Mutating a minibinder against a streptococcal oxidoreductase

The target is an NADPH-dependent oxidoreductase from Streptococcus.

Target sequence: MKLLGIVDTSTSFSYNRLLMAFIRDRFGLAFDFELIEIEELPLFNQDESREQYPILQELTESISAADGIILAIEEHNHSLTPNLKSLLEWFSYQQSPFKNKPIMLVGASLNEHIPQKAQEDLKQILAAPGLKAWLMSDKPFFLKSAPAAFDENGQINEYDLITRLANNLQHFIRFIHLADSFTEK

Starting binder: NDADELIEKYKNKIVNELVEIDDEEIREEFIKVIAKMIAENSGLSPEQIDELIQLVRDELEEQ

A model of the two together, with the target as the first chain:
Amino acid sequence: MKLLGIVDTSTSFSYNRLLMAFIRDRFGLAFDFELIEIEELPLFNQDESREQYPILQELTESISAADGIILAIEEHNHSLTPNLKSLLEWFSYQQSPFKNKPIMLVGASLNEHIPQKAQEDLKQILAAPGLKAWLMSDKPFFLKSAPAAFDENGQINEYDLITRLANNLQHFIRFIHLADSFTEK
Amino acid sequence: NDADELIEKYKNKIVNELVEIDDEEIREEFIKVIAKMIAENSGLSPEQIDELIQLVRDELEEQ
């Protein structure tokens, strides 16, 4: 089973990057896990092809090859980040590798804030005809108060947190199996 | 008939994955998404999908 992690790292420091790196390092032997960090995507332009940009070509190939995607979300001005918006625009305008793709959402935040508006927006966008991806749950795995969760080496050591994450990943694998049964790749 | 066989096949596939999930709220979220997948990717009628979902719920309650 091949999983693709996507995280927006256009901001200087990101707890989402730490969470994704932890998933890769802790669970990467159980899954074939690839992590792609996006720093800055080109602005969407309908007159251009994704193949003109190496990062969009890499994303196209990796999304196509993945059985499921773990997408880190972050809220910016009560919406999705500019990079995530650009990603979704680029992939909604041409034949999309997201079609029928299972998606799990994860997030880590500095405080108790949950990006509810970003989640709602993303749910609607992923379901739209240009993408038609399958979101596993309206409730992503969220790590609140992320500084307390990570040690100085970027590791999570709290057993209950690791168990919750492992359970969510197991649920995602079952969701992928179900999607494979009822959708065309 | 062919529709009854497809419903039984789909029910078994869904139950086999969902029995491994102890959280009833998560099971229910999966059922909702799977119903949409089947509505968009099969020839089953809305009534047949409702029958399928009820059969899934009934079997999960027995376990």

None of these binders has been made or tested, so every structure and binding effect is a prediction.

What happens when the starting binder, the initial reference, takes Ile14 to Asp, Glu17 to Lys and Leu18 to Tyr in helix 1, plus Ile38 to Phe in helix 2? Predicted binding is greatly reduced, and the mutant cannot be placed reliably on the target. In the reference, Glu17 forms a salt bridge with target Arg174 and a hydrogen bond with His177, while Ile14 and Ile38 lie against Phe182. Lysine beside arginine and aspartate beside an aromatic ring both look unfavorable, though neither is tested alone.

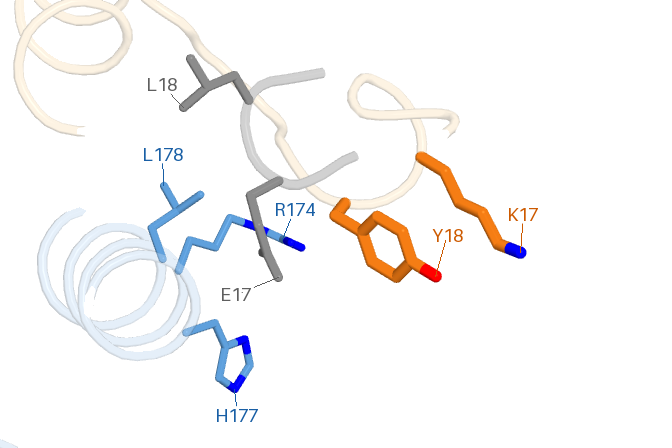
Glu17 to Lys and Leu18 to Tyr are overlaid on the reference pose near Arg174, His177 and Leu178, with old side chains gray, new ones orange and target residues blue. Only one of the repeated predictions is pictured each time, with dashes for its possible hydrogen bonds; some don't hold up in repeat predictions, and the text doesn't count them.

How does the binder fare with Lys13 to Ile in helix 1 and Ile34 to Val in helix 2? It is expected to be a stronger binder and becomes the reference. Lys13 only grazes target Leu178, Ser181 and Phe182, whereas Ile13 rests against Phe182. The smaller Val34 keeps isoleucine's contacts with Leu178 and Phe182. Better nonpolar cover for the ring may explain the gain, but either mutation could contribute.

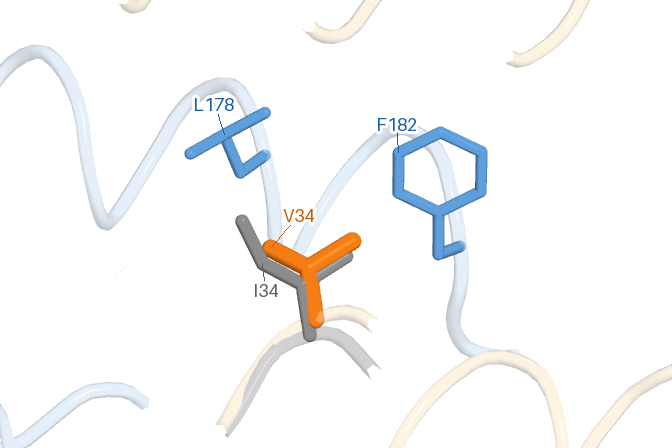
Ile34 to Val is shown with target Leu178 and Phe182.

What about Glu17 to Ile together with Asn41 to Asp, in helix 2? Predicted binding falls sharply, with no dependable pose, so the reference stays. Isoleucine cannot make glutamate's polar bonds to target Arg174 and His177. Aspartate also brings a charge to where neutral Asn41 meets target Phe182 and Thr183, which may be costly to bury.

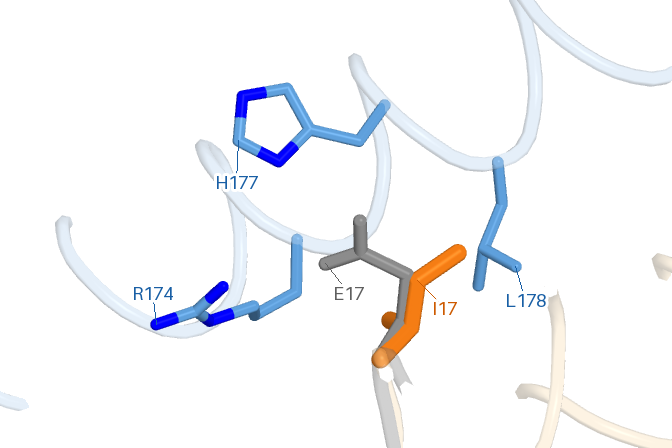
Glu17 to Ile is overlaid on the reference pose by target Arg174, His177 and Leu178.

How do Glu17 to His and Ile21 to Arg, in the loop after helix 1, affect binding? This mutant is expected to be a much weaker binder, and its placement is uncertain. Both original side chains touch target Arg174, and Ile21 also meets His171. The pair removes a negative charge and adds a positive one near that arginine, plausibly turning attraction into repulsion.

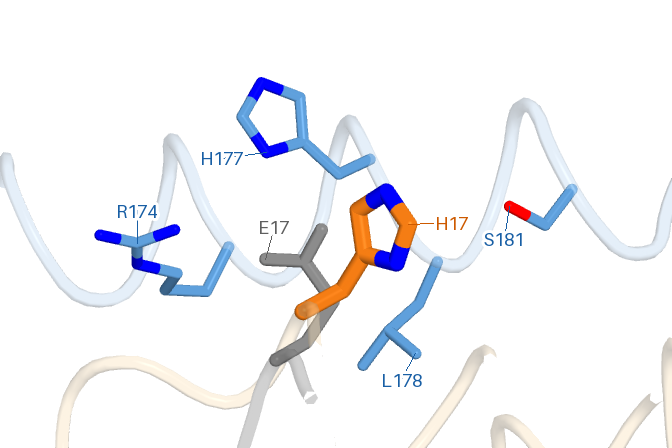
Glu17 to His is overlaid on the reference pose among target Arg174, His177, Leu178 and Ser181.

What follows from Tyr10 to Lys in helix 1, with Ile26 to Val, Phe30 to Ile and Val33 to Leu in helix 2? Predicted binding is improved, and all these mutations pass into the new reference. Lys10 still touches target Phe182, and Val26 meets His171 more fully than isoleucine does. Ile30 keeps target Met136 and Phe175 but gives up His171, while Leu33 keeps Phe175 and trades Trp134 for Met136.

Nearby, binder Asp23 gains contact with target Lys139, and binder Glu29 reaches Met136 and hydrogen bonds to the Ser137 backbone. Shrinking position 30 while enlarging 33 may fit helix 2 more snugly to this greasy patch, although no mutation can be credited individually.

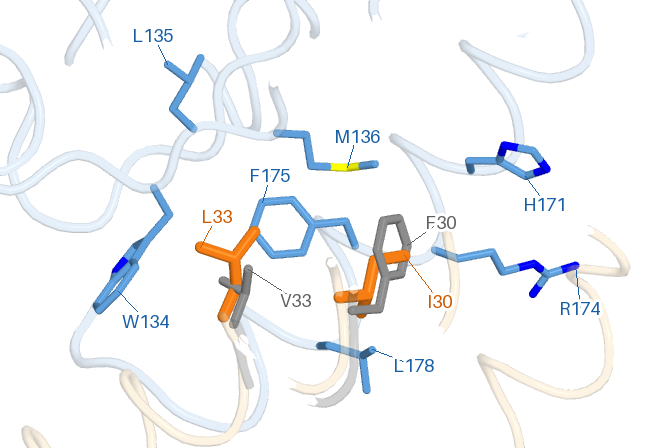
Phe30 to Ile and Val33 to Leu are shown with target residues including Trp134, Met136, His171 and Phe175.

What is the effect of Ile21 to Ala and Met37 to Gly? Predicted binding is greatly reduced, leaving no trustworthy pose. From helix 2, Met37 spans target Trp134, Phe175, Ala179 and Thr183. Glycine would leave that space empty and may loosen the helix, while alanine offers target His171 and Arg174 less surface than Ile21 does.

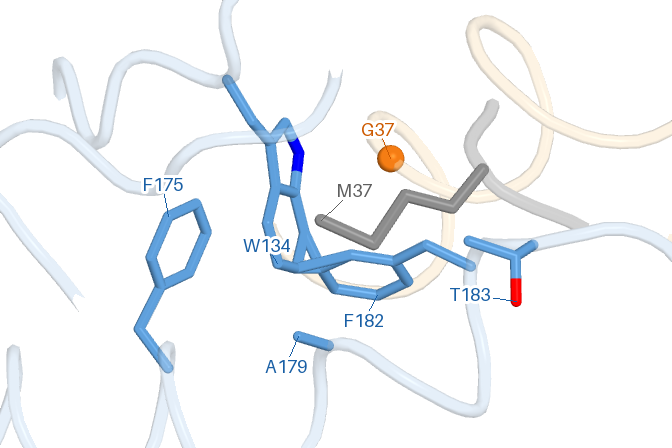
Met37 to Gly is shown with target Trp134, Phe175, Ala179, Phe182 and Thr183.

Where do Ile13 to Val, Ile14 to Met, Glu20 to Asp and Glu25 to Asn leave the binder? It is expected to be a weaker binder, so the reference stands. Val13 and Met14 still touch target Phe182, and Asp20, in helix 1, adds a salt bridge to Arg174. In helix 2, however, neutral Asn25 loses glutamate's salt bridge to target Lys139 and only brushes that loop. Binder Leu33 also loses Met136. These losses may outweigh the gains, which include contact between binder Leu18 and target Leu178.

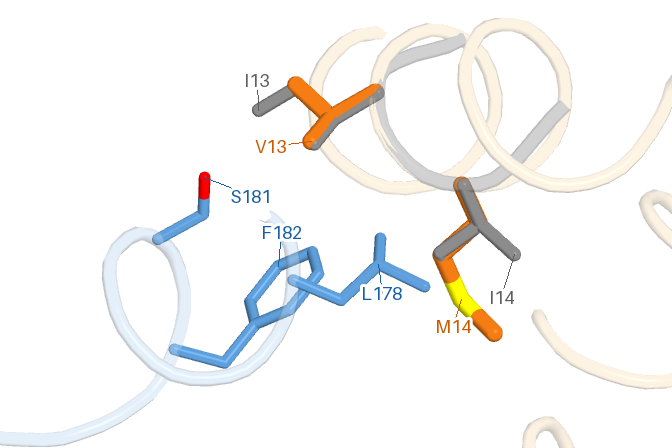
Ile13 to Val and Ile14 to Met are shown by target Leu178, Ser181 and Phe182.

What comes of Leu18 to Ile, Glu20 to Met, Glu29 to Asp and Val34 to Thr? Predicted binding drops steeply, and no reliable pose emerges. Glu29, in helix 2, hydrogen bonds to the backbone of target Ser137 and Asp138, which the shorter aspartate may struggle to reach. Threonine resembles valine in shape but would put a hydroxyl against nonpolar Leu178 and Phe182. Met20 also removes an acid beside target Arg174.

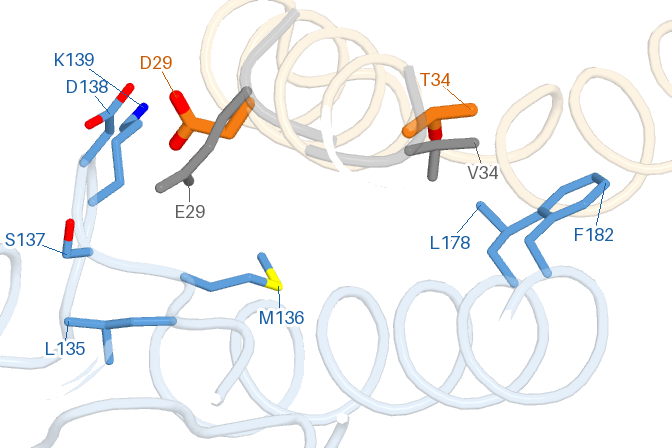
Glu29 to Asp and Val34 to Thr are overlaid on the reference pose near target Ser137, Asp138, Leu178 and Phe182.

How does a mutant with Ile14 to Phe, Glu29 to Arg, Leu33 to Ile and Asn41 to Ser compare? It is expected to bind far more weakly, with no clear position on the target. Glu29 sits near the like charge of target Asp138, so arginine might seem a good partner, but it cannot accept hydrogen bonds from the backbone. The other mutations reshape side chains touching target Phe182, Met136, Phe175 and Thr183, so the cause remains open.

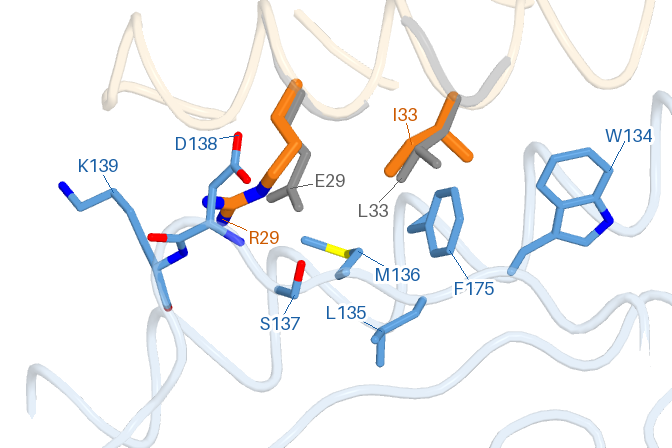
Glu29 to Arg and Leu33 to Ile are overlaid on the reference pose near target Met136, Ser137, Asp138 and Phe175.

What do Ile14 to Thr and Leu18 to Tyr do? Predicted binding is much reduced, and the pose becomes unreliable. Threonine would give target Phe182 a smaller, more polar neighbor. Leu18 hardly reaches target Leu178, so its contacts explain little, though a bulky ring might disturb the binder's own core.

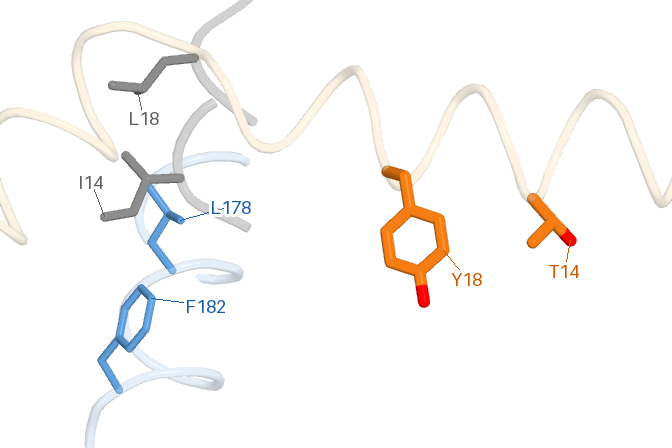
Leu18 to Tyr and Ile14 to Thr are overlaid on the reference pose by target Leu178 and Phe182.

What results from Val26 to Tyr, Leu33 to Thr and Lys36 to Gln in helix 2, plus Asp50 to Glu in helix 3? Predicted binding is reduced. Tyr26 leaves target His171, touches Ser137 and hydrogen bonds to Asn168 and the Lys139 backbone. Thr33 keeps Phe175 but loses Met136, and binder Glu29 loses Met136 and its bond to the Ser137 backbone, though it still bonds to that residue. Gln36 retains target Trp134, and position 50 makes no lasting contact either way. The new polar bonds apparently fail to repay the lost nonpolar fit.

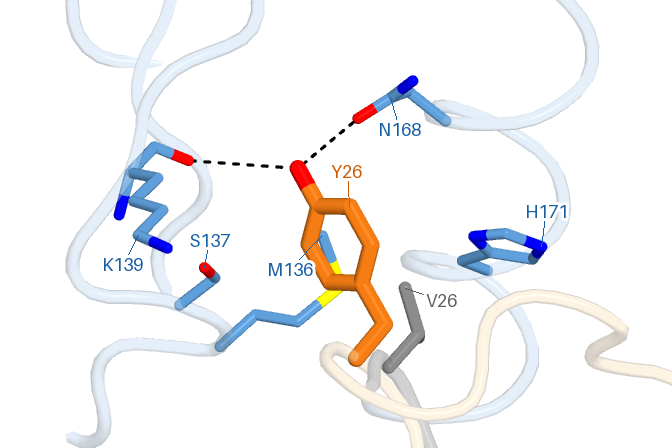
Val26 to Tyr is shown with target Met136, Ser137, Lys139, Asn168 and His171.

What if the reference takes Glu29 to Lys and Leu33 to Phe? A far weaker binder is expected, one that cannot be positioned with confidence. Like arginine, lysine cannot accept the backbone hydrogen bonds that Glu29 receives from target Ser137 and Asp138. Phenylalanine may also be too bulky for leucine's place against Met136 and Phe175.

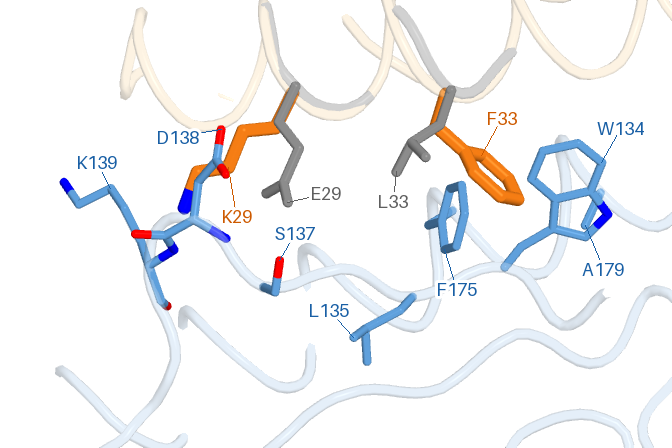
Leu33 to Phe and Glu29 to Lys are overlaid on the reference pose near target Trp134, Ser137, Asp138 and Phe175.

How does the binder respond to Glu20 to Asp and Ile30 to Val? Predicted binding is greatly reduced. Each side chain shrinks by just one carbon, yet neither keeps a steady hold: position 20 loses target Arg174, and position 30 loses Met136 and Phe175. Asp20 does reach Arg174 in an earlier mutant, so suspicion leans toward Val30 underfilling its site, though this is not isolated.

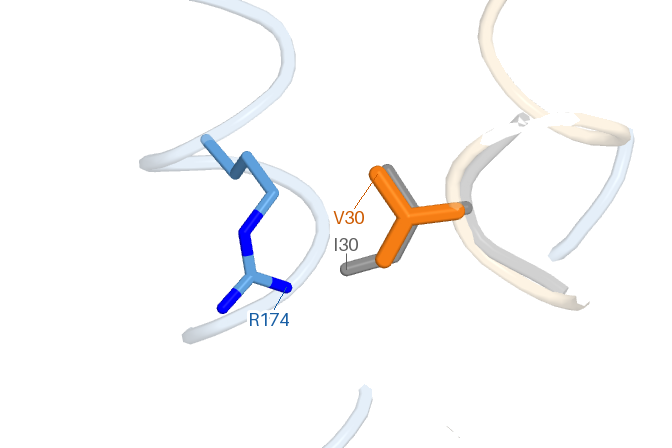
Ile30 to Val is shown with target Arg174, with the reference laid onto the mutant's pose.

What is the outcome of Ile14 to Leu with Val26 to Ser? The mutant is expected to be a much weaker binder and lacks a convincing pose. Serine offers less nonpolar surface than valine to target His171, and leucine branches differently from isoleucine beside Phe182. The contacts do not reveal which matters more.

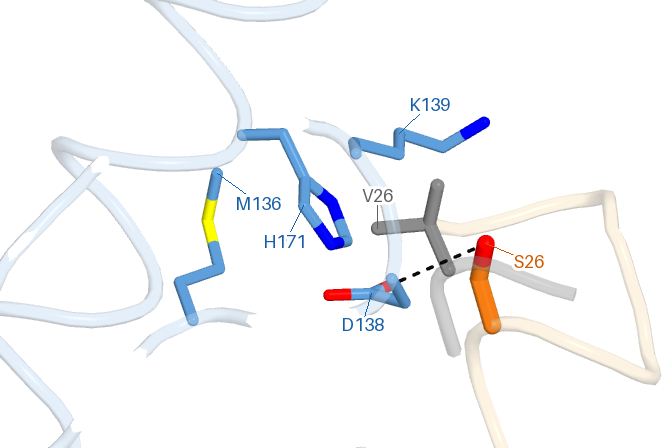
Val26 to Ser is shown near target Met136, Asp138, Lys139 and His171.

What about Ile21 to Tyr combined with Lys36 to Met? Predicted binding declines sharply, and the mutant's placement is doubtful. Methionine could plausibly lie along target Trp134 as lysine does, so the old contact does not readily explain the loss. Tyrosine may be too large for the spot Ile21 fills against target His171 and Arg174.

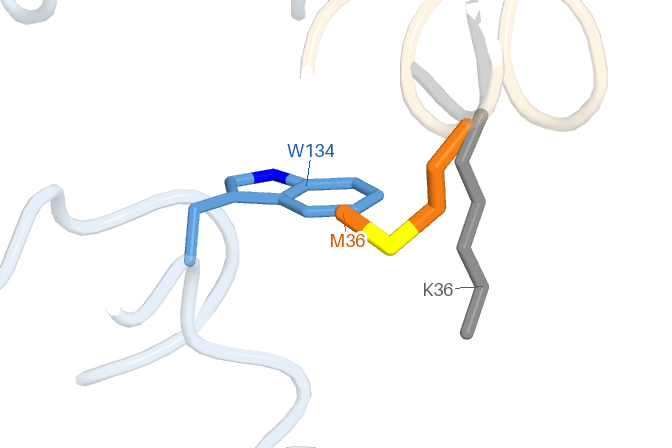
Lys36 to Met is overlaid on the reference pose beside target Trp134.

How do Ile13 to Met, Ile21 to Val, Glu25 to Lys and Met37 to Ile play out? Predicted binding is far lower, again without a dependable pose. Lys25 would face target Lys139 with a like charge in place of a salt bridge. Branched Ile37 may not follow methionine's path among target Trp134, Phe175 and Ala179, while Met13 and Val21 alter the surfaces meeting Phe182 and His171, respectively.

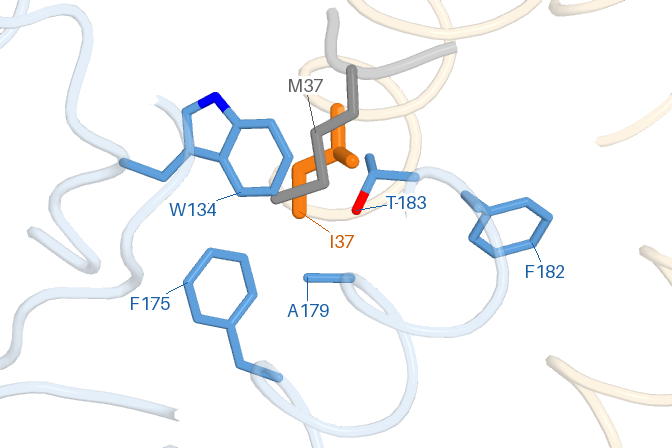
Met37 to Ile is shown with target Trp134, Phe175, Ala179, Phe182 and Thr183.

What happens with Ile14 to Val and Leu18 to Phe? This mutant is expected to bind much more weakly, and no pose can be trusted. Both positions stay nonpolar, which points to shape: valine may fall short of target Phe182, and a ring at 18, where leucine only skims Leu178, may crowd the binder's helices.

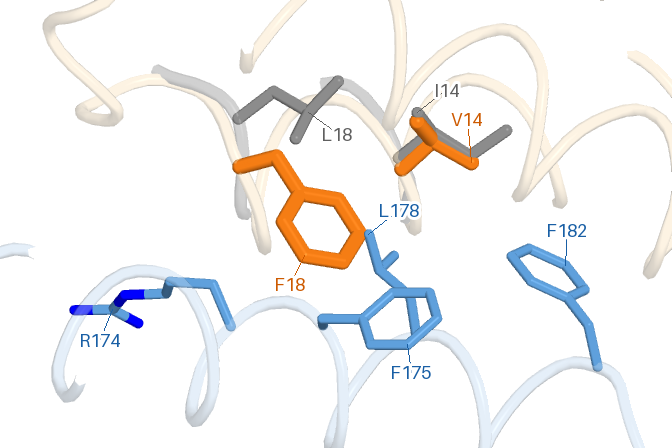
Ile14 to Val and Leu18 to Phe are overlaid on the reference pose near target Arg174, Phe175, Leu178 and Phe182.

What is the effect of Ile14 to Leu, Glu17 to Phe, Glu20 to His and Ile38 to Leu? Predicted binding is greatly reduced, and the binder shifts on the target. Phe17 lies against target His171, Arg174, Phe175 and Leu178 and bonds to Arg174 through its backbone, but glutamate's salt bridge and its bond to His177 are gone. His20 and Leu38 keep their partners, while Leu14 only grazes Leu178 and Phe182. Binder Ile21 loses Arg174, and binder Asp23 loses its salt bridge to Lys139. New contacts, including those to target Ser181, seem unable to replace these charge pairs.

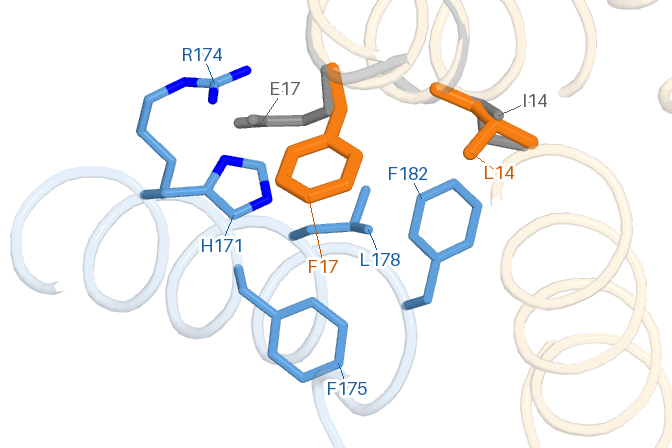
Glu17 to Phe and Ile14 to Leu are shown by target His171, Arg174, Phe175, Leu178 and Phe182, with the reference laid onto the mutant's pose.

The best design overall is therefore the standing reference, which carries Tyr10 to Lys, Lys13 to Ile, Ile26 to Val, Phe30 to Ile, Val33 to Leu and Ile34 to Val. It is expected to be a much stronger binder than the start, and its interface is modelled with confidence.

Final binder: NDADELIEKKKNIIVNELVEIDDEEVREEIIKLVAKMIAENSGLSPEQIDELIQLVRDELEEQ

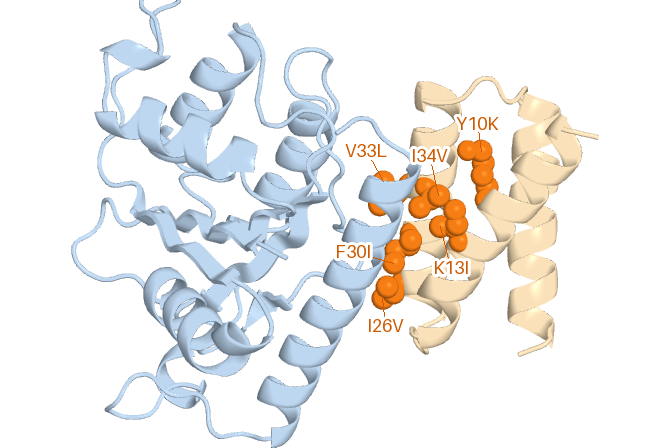
The final complex is shown with the target pale blue, the binder pale orange and the mutated side chains as orange spheres.

The predictions favor a closely fitted nonpolar center. Binder Ile13, Ile14, Val34 and Ile38 surround target Phe182, Ile30 and Leu33 cover Met136 and Phe175, and the long, flexible Met37 reaches across Trp134, Phe175 and Ala179. Compact, nonpolar Ile21 and Val26 suit His171. Around this center they favor acids: binder Glu17 for target Arg174 and His177, Asp23 and Glu25 for Lys139, Glu29 for the backbone of Ser137 and Asp138, and the untested Glu40 for Lys132.

Because mutations always come in groups, the warnings are inferences. The predictions favor avoiding positive charges at binder positions 17, 21, 25 and 29, aromatic rings at 18, and polar or undersized side chains at 14, 30, 33 and 37. Even a nonpolar swap calls for care, since every mutant that replaces Ile14 or Ile21 is predicted to bind more weakly.